Client: The target is a Streptomyces acetyltransferase, or possibly one domain of it: MVGHIAVNSPQPEEEVARLWRETSGDDDSHIGVLARLFVAREARKASVGKLLMEAATAFARERHLRLVLEVLTKDAAAIRLYERLGWQRIGEAVHTFGGKQVDAVCFVAPA
The starting design is a 63-residue minibinder: QLKIVKLPLDKYKRRNGGPRFAAYIGEDAEEKLRRLQEIYEKLDKREISDEEFDRRIRELLEQ

The two are predicted to dock like this:
Amino acid sequence: MVGHIAVNSPQPEEEVARLWRETSGDDDSHIGVLARLFVAREARKASVGKLLMEAATAFARERHLRLVLEVLTKDAAAIRLYERLGWQRIGEAVHTFGGKQVDAVCFVAPA
Amino acid sequence: QLKIVKLPLDKYKRRNGGPRFAAYIGEDAEEKLRRLQEIYEKLDKREISDEEFDRRIRELLEQ
Repeated sequence: MVGHIAVNSPQPEEEVARLWRETSGDDDSHIGVLARLFVAREARKASVGKLLMEAATAFARERHLRLVLEVLTKDAAAIRLYERLGWQRIGEAVHTFGGKQVDAVCFVAPA
Repeated sequence: QLKIVKLPLDKYKRRNGGPRFAAYIGEDAEEKLRRLQEIYEKLDKREISDEEFDRRIRELLEQ
């Protein structure tokens, strides 16, 4: 296995789901949270991330879900992928771990 | 050959961050699919944490 992706139901406290509900009026039954995109280092050259995103998008389309995700601002490669795929920034989130703030960007899939 | 293998997870409860779908890219091997399904089942049953889940998924990634 060289890559993995998941689509989850939103958690009540998830910032990206809240931002999208406020923007769209969608309820949680129409929101999917894209998560756990893992790609082996050797597979990054084979566009594995794009293929996984396409599979998740196909699932979401079949289930009438709008996909959202959070990504750490430091993860430039992932951000470039999402932007190349037409995902749009809808806000930001800040998380605290051990007294340090960690910034994240919130995205929604193209319509 | 590498292929996309899809795991429909609709049979699990979909409350509060529960998984709805997963996919992986790799060799079409029943062993990898079985192991991944077991890891997802344990997460759904709350037998492992999200951190342990992520650790086990990363172990399945190619070296």
How does it sit?

Consultant: The structures here are computed, so every effect on binding is a prediction too. The binder's second strand pairs with the target's strand from Val2 to Val7, while its Phe21 and Ile25 rest against a target helix spanning Val48 to Phe59. The binder's two helices cover the target's His4, Arg36 and Phe38.

Client: What about a mutant with isoleucine 4 to histidine, alanine 23 to leucine, tyrosine 24 to leucine and aspartate 54 to tryptophan?

Consultant: It ranks far lower, with no reliable pose. In the parent, Ile4 touches the target's Leu51, Ala23 and Tyr24 line the paired strand, and Asp54 forms a salt bridge with the target's Arg36. The blame cannot be assigned to any one mutation.

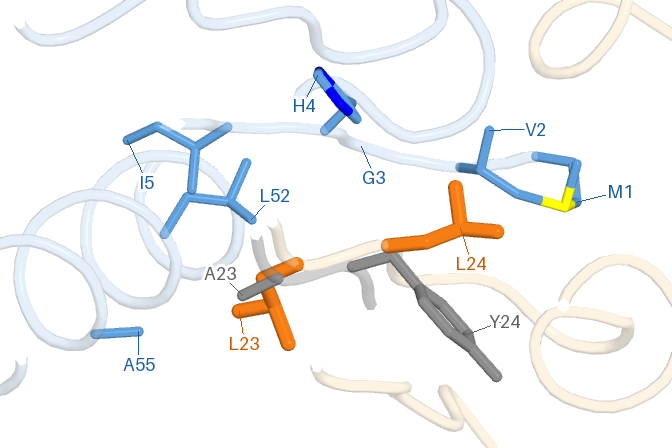
Alanine 23 to leucine and tyrosine 24 to leucine near target Met1 to Ile5, with old side chains gray, new ones orange and the target blue. Throughout, dashed lines are the polar contacts of just the one model drawn; the description keeps to bonds found in a majority of the models.

Client: And isoleucine 57 to leucine, in the second helix?

Consultant: Computed binding is essentially unchanged, so the parent stays. Leucine still covers the target's His4 and Phe38 and also reaches Arg36, suggesting that either hydrophobic shape fits.

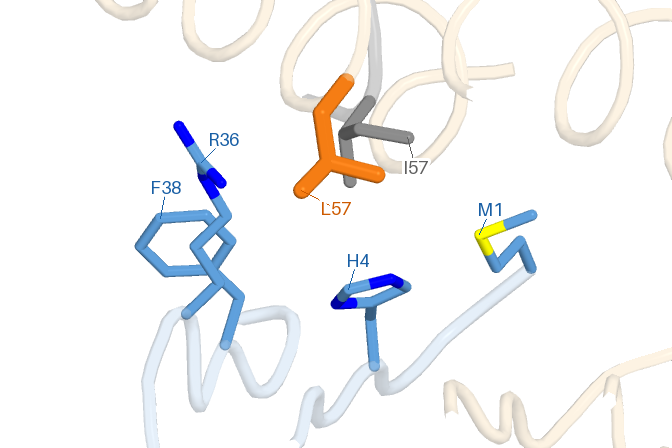
Isoleucine 57 to leucine beside target His4, Arg36 and Phe38.

Client: Proline 19 to histidine, phenylalanine 21 to tryptophan, glycine 26 to valine and leucine 60 to tryptophan?

Consultant: By the model, this mutant is much less likely to bind, and its placement is uncertain. Pro19 and Gly26 only graze the target, whereas Phe21 sits against its helix and Leu60 against its Met1. Every replacement is bulkier, so crowding is plausible.

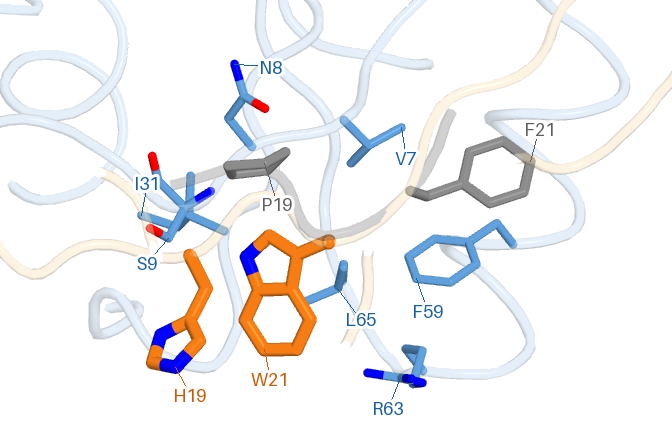
Phenylalanine 21 to tryptophan and proline 19 to histidine near target Val7, Asn8 and Phe59.

Client: Phenylalanine 21 to leucine by itself?

Consultant: Computed binding goes down sharply. Leucine keeps the backbone hydrogen bond to the target's Val7 and still touches Phe59, but loses Ala55 and Ala56. The ring probably fills space over those small residues that leucine leaves empty.

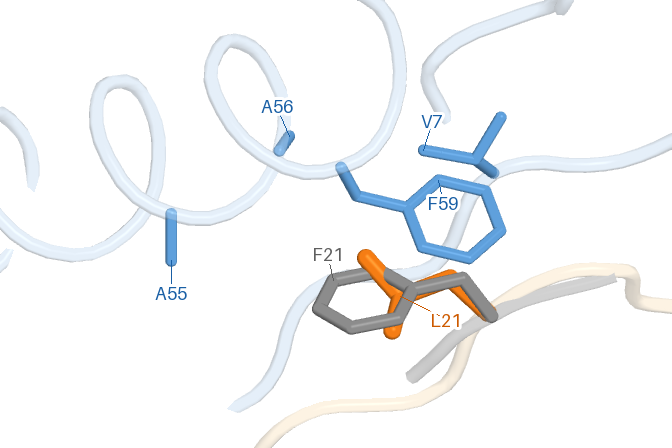
Phenylalanine 21 to leucine beside target Val7, Ala55, Ala56 and Phe59.

Client: Lysine 6 to glutamate, in the first strand?

Consultant: It ranks higher and becomes the parent. Neither side chain makes lasting contact with the target, so the effect looks indirect. Elsewhere, binder Arg15 and Gly17 gain hydrogen bonds to the target's Ser9, and binder Arg20 is no longer near the target's like-charged Arg63.

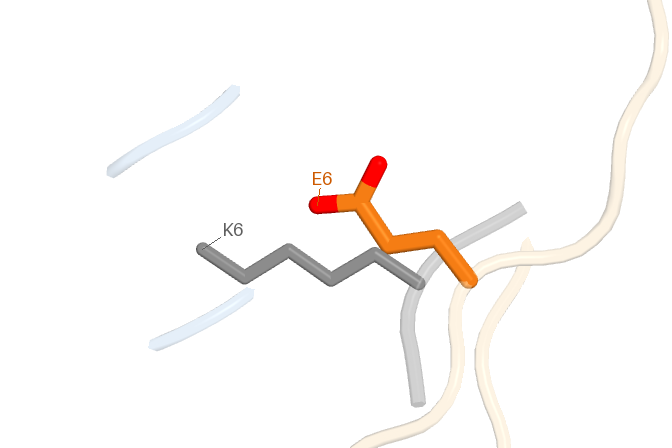
Lysine 6 to glutamate, with no target residue close enough to draw.

Client: Isoleucine 4 to leucine, arginine 20 to glutamate, alanine 22 to valine and glycine 26 to alanine?

Consultant: Together they are expected to help, and all carry forward. Leu4 adds the target's Leu51 to its contacts with Leu52 and Ala55. Along the paired strand, Glu20 hydrogen-bonds to the target's Ser9, while Val22 and Ala26 settle against its previously grazed His4 and Met1. Fuller packing may contribute, but no mutation is isolated.

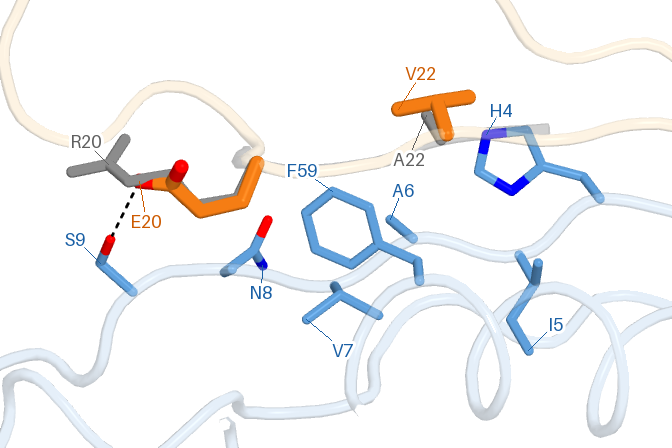
Arginine 20 to glutamate and alanine 22 to valine along target His4 to Ser9.

Client: Leucine 4 to aspartate, aspartate 10 to serine, valine 22 to alanine and isoleucine 25 to aspartate?

Consultant: The mutant is far inferior by the score and has no dependable pose. Loop residue Asp10 has no steady target contact to lose, but Val22 covers the target's His4, and Leu4 and Ile25 meet its Leu51 and Leu52. Placing charges against those leucines is probably costly.

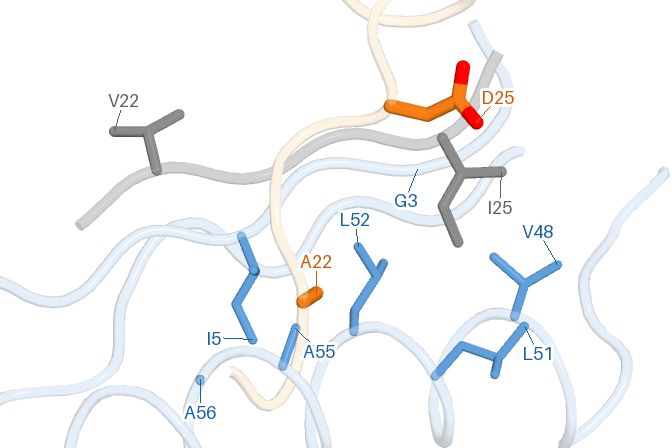
Isoleucine 25 to aspartate and valine 22 to alanine, overlaid on the parent's pose near target Ile5, Leu51 and Leu52.

Client: Isoleucine 57 to alanine?

Consultant: That is expected to hurt badly. Alanine keeps contact with the target's Phe38 but loses His4. Since leucine is tolerated here, the position seems to need enough hydrophobic bulk to span both.

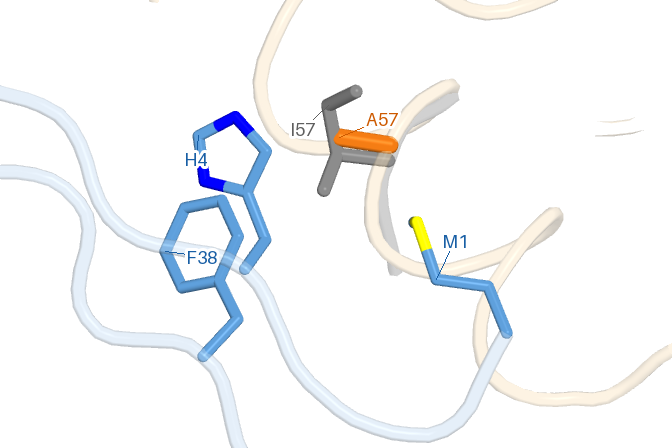
Isoleucine 57 to alanine near target Met1, His4 and Phe38.

Client: Tyrosine 24 to histidine, isoleucine 25 to alanine, lysine 32 to aspartate and glutamine 63 to leucine?

Consultant: This ranks much lower. His24 and the first helix's Asp32 still touch the target's Met1, while terminal Leu63 has no lasting contact. Ala25 keeps its backbone pairing but loses the packing on the target's Val2, Leu51 and Leu52, making it the likeliest culprit.

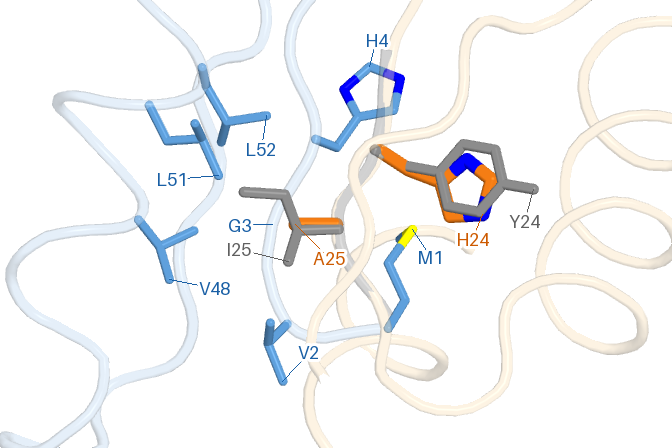
Isoleucine 25 to alanine and tyrosine 24 to histidine near target Met1, Val2, Leu51 and Leu52.

Client: Lysine 32 to tyrosine with leucine 61 to proline?

Consultant: Computed binding goes down. Tyr32 adds a hydrogen bond to the backbone of the target's Met1, but Pro61 gives up leucine's contacts with the target's Val2, Gly3, Phe38 and Ala40. Proline may also distort the end of the second helix.

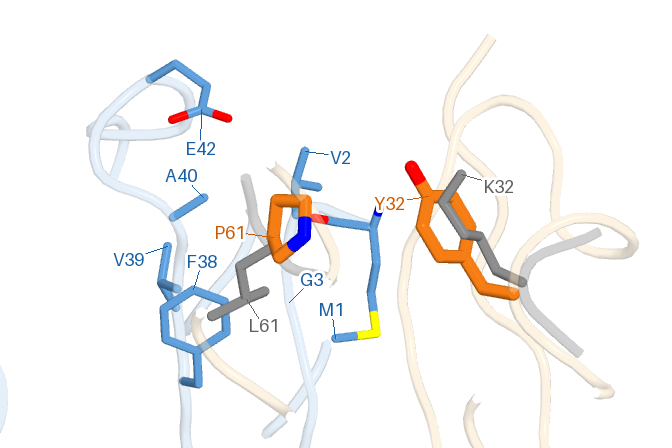
Leucine 61 to proline and lysine 32 to tyrosine near target Met1, Val2 and Phe38.

Client: Glutamate 20 to arginine, leucine 60 to asparagine, leucine 61 to tyrosine and glutamine 63 to arginine?

Consultant: The model makes this far less likely to bind. Arg20 loses the hydrogen bond to the target's Ser9 and approaches the target's positive Arg63. At the binder's tail, Asn60 leaves the target's Met1, Tyr61 merely brushes its His4, and the new arginine finds no steady partner. Repulsion and lost packing could both matter.

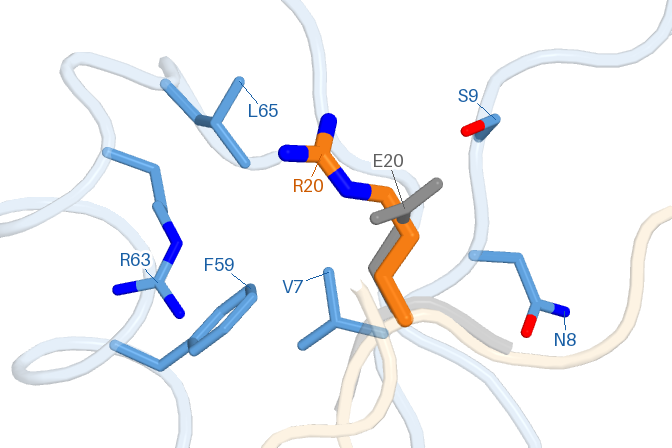
Glutamate 20 to arginine near target Ser9, Phe59 and Arg63.

Client: Alanine 23 to glycine, leucine 36 to tyrosine, aspartate 54 to leucine and isoleucine 57 to valine?

Consultant: It ranks far below the parent, without a trustworthy pose. Glycine may loosen the strand where Ala23 pairs with the target's Ile5, and Leu54 cannot form the salt bridge to its Arg36. The helical contacts of Leu36 with target Met1 and Ile57 with target His4 are also at stake.

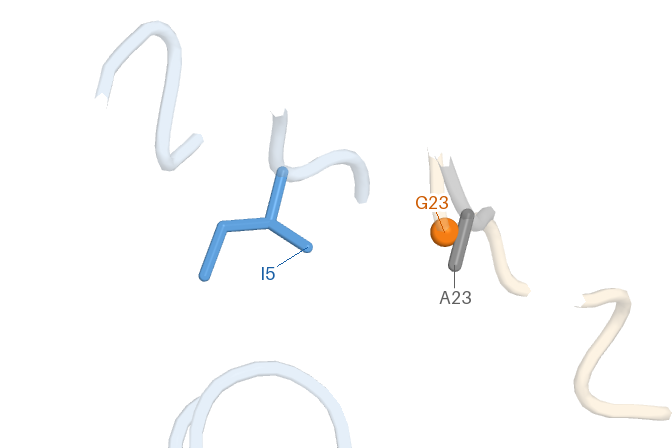
Alanine 23 to glycine beside target Ile5.

Client: Phenylalanine 21 to isoleucine?

Consultant: Computed binding goes down steeply, and no convincing pose emerges. Isoleucine suits strands, but like leucine it probably cannot replace the ring's reach across the target's Val7, Ala55, Ala56 and Phe59.

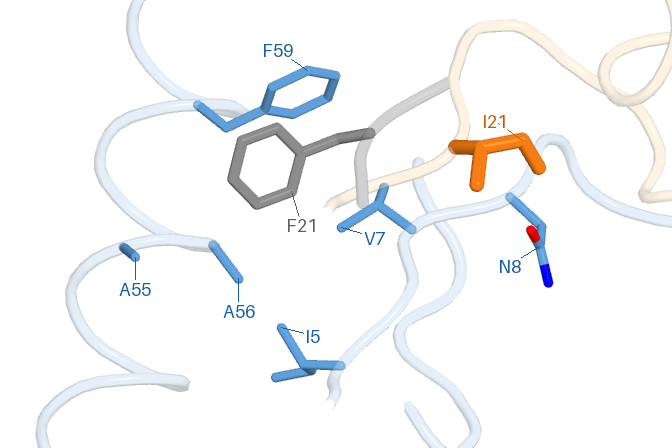
Phenylalanine 21 to isoleucine near target Val7, Ala55, Ala56 and Phe59.

Client: Arginine 58 to asparagine, in the second helix?

Consultant: It ranks about level, and the parent is kept. Arginine lies against the target's Phe38 while asparagine hardly reaches it, so that contact appears dispensable.

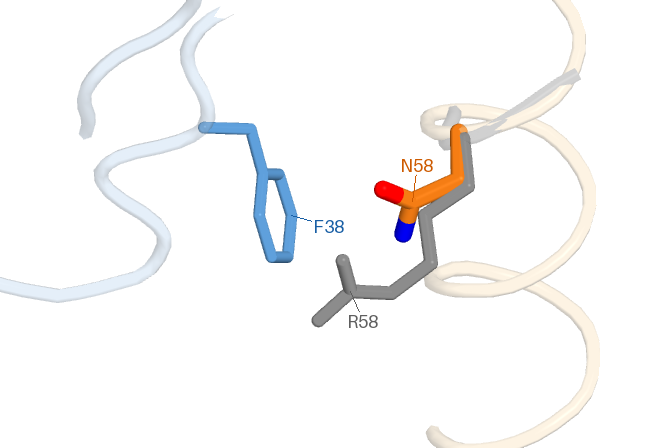
Arginine 58 to asparagine beside target Phe38.

Client: Alanine 29 to proline with lysine 32 to phenylalanine, both in the first helix?

Consultant: The pair is superior by the score and gives a new parent. Position 29 stays clear of the target, though proline may steady the helix's start. Phe32 replaces lysine against the target's Met1, plausibly a better hydrophobic match. Binder Arg15 and Gly17 regain hydrogen bonds to the target's Ser9 as Glu20 loses its own. The credit cannot be divided.

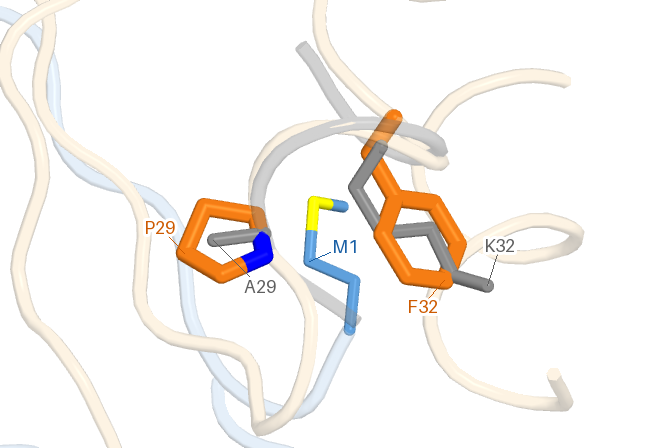
Lysine 32 to phenylalanine and alanine 29 to proline near target Met1.

Client: Tyrosine 40 to glutamine, further along that helix?

Consultant: It is expected to hurt greatly, and the pose is unresolved. Tyr40 hydrogen-bonds to the target's His4. Glutamine can form such bonds too, but may lack the reach or rigidity.

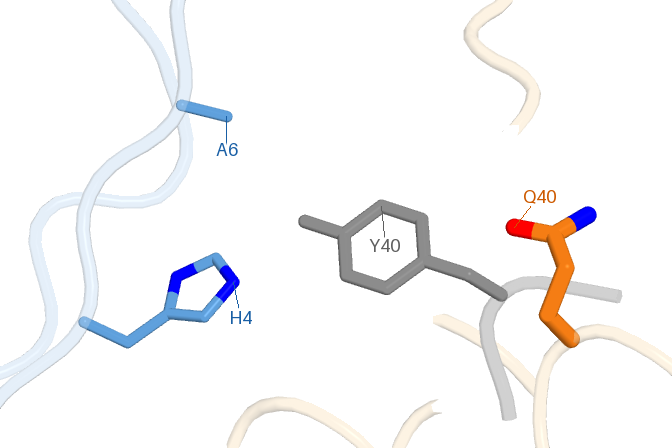
Tyrosine 40 to glutamine, overlaid on the parent's pose near target His4 and Ala6.

Client: Tyrosine 40 to leucine?

Consultant: This ranks far lower, again without a settled pose. Leucine cannot hydrogen-bond to the target's His4, and hydrophobicity alone appears insufficient.

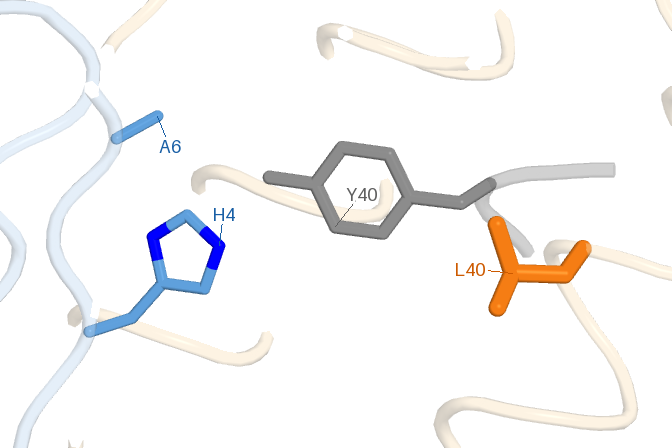
Tyrosine 40 to leucine, overlaid on the parent's pose near target His4 and Ala6.

Client: Tyrosine 40 to glycine?

Consultant: Computed binding goes down heavily. The link to the target's His4 disappears and the binder shifts, its Leu4 leaving the target's Leu51 and Leu52. Tyrosine's ring and hydroxyl together may hold the binder in position.

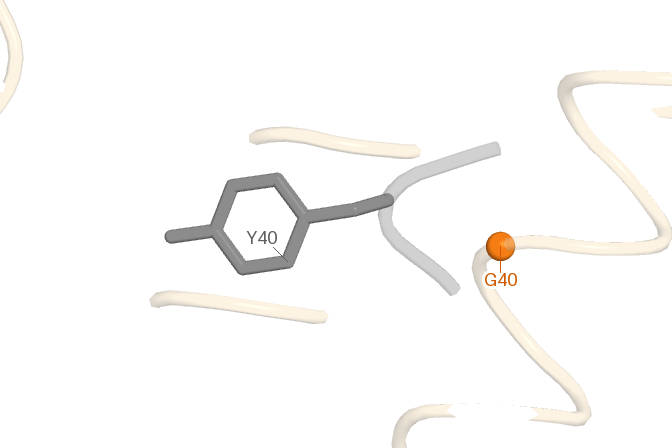
Tyrosine 40 to glycine, with the parent overlaid on the new pose and no target residue close enough to draw.

Client: Which design is best overall?

Consultant: The parent carrying Leu4, Glu6, Glu20, Val22, Ala26, Pro29 and Phe32 ranks far above the start, with a confidently predicted interface: QLKLVELPLDKYKRRNGGPEFVAYIAEDPEEFLRRLQEIYEKLDKREISDEEFDRRIRELLEQ

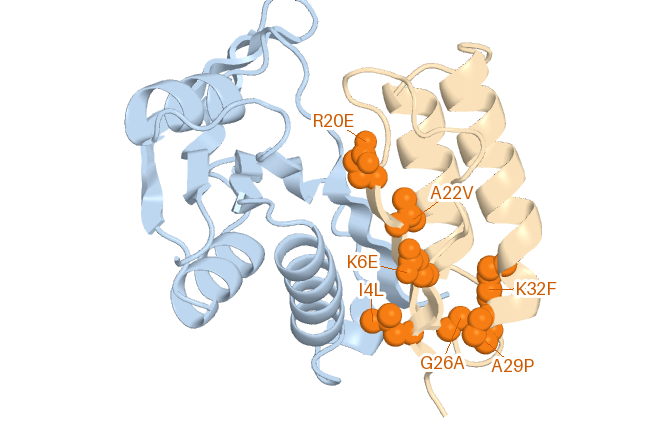
The final complex, with the target pale blue, the binder pale orange and side chains changed from the start as orange spheres.

Client: What does this target want from a binder?

Consultant: The predictions favor a strand paired with the target's Val2 to Val7, flanked by well-filled side-chain contacts. The clearest preferences are binder Phe21 against the target helix, Tyr40 bonded to the target's His4, and isoleucine or leucine at binder position 57 spanning the target's His4 and Phe38. Binder position 58 looks more permissive.

Evidence from combined mutations is less certain, but favors hydrophobic side chains at binder positions 4, 22, 25, 32, 60 and 61, glutamate at 20, and aspartate at 54 facing the target's Arg36. It argues against charges on the target's Leu51 and Leu52, positive charge near its Arg63, and proline at binder position 61. Above all, the predictions discourage shrinking the side chains at binder positions 21, 40 and 57.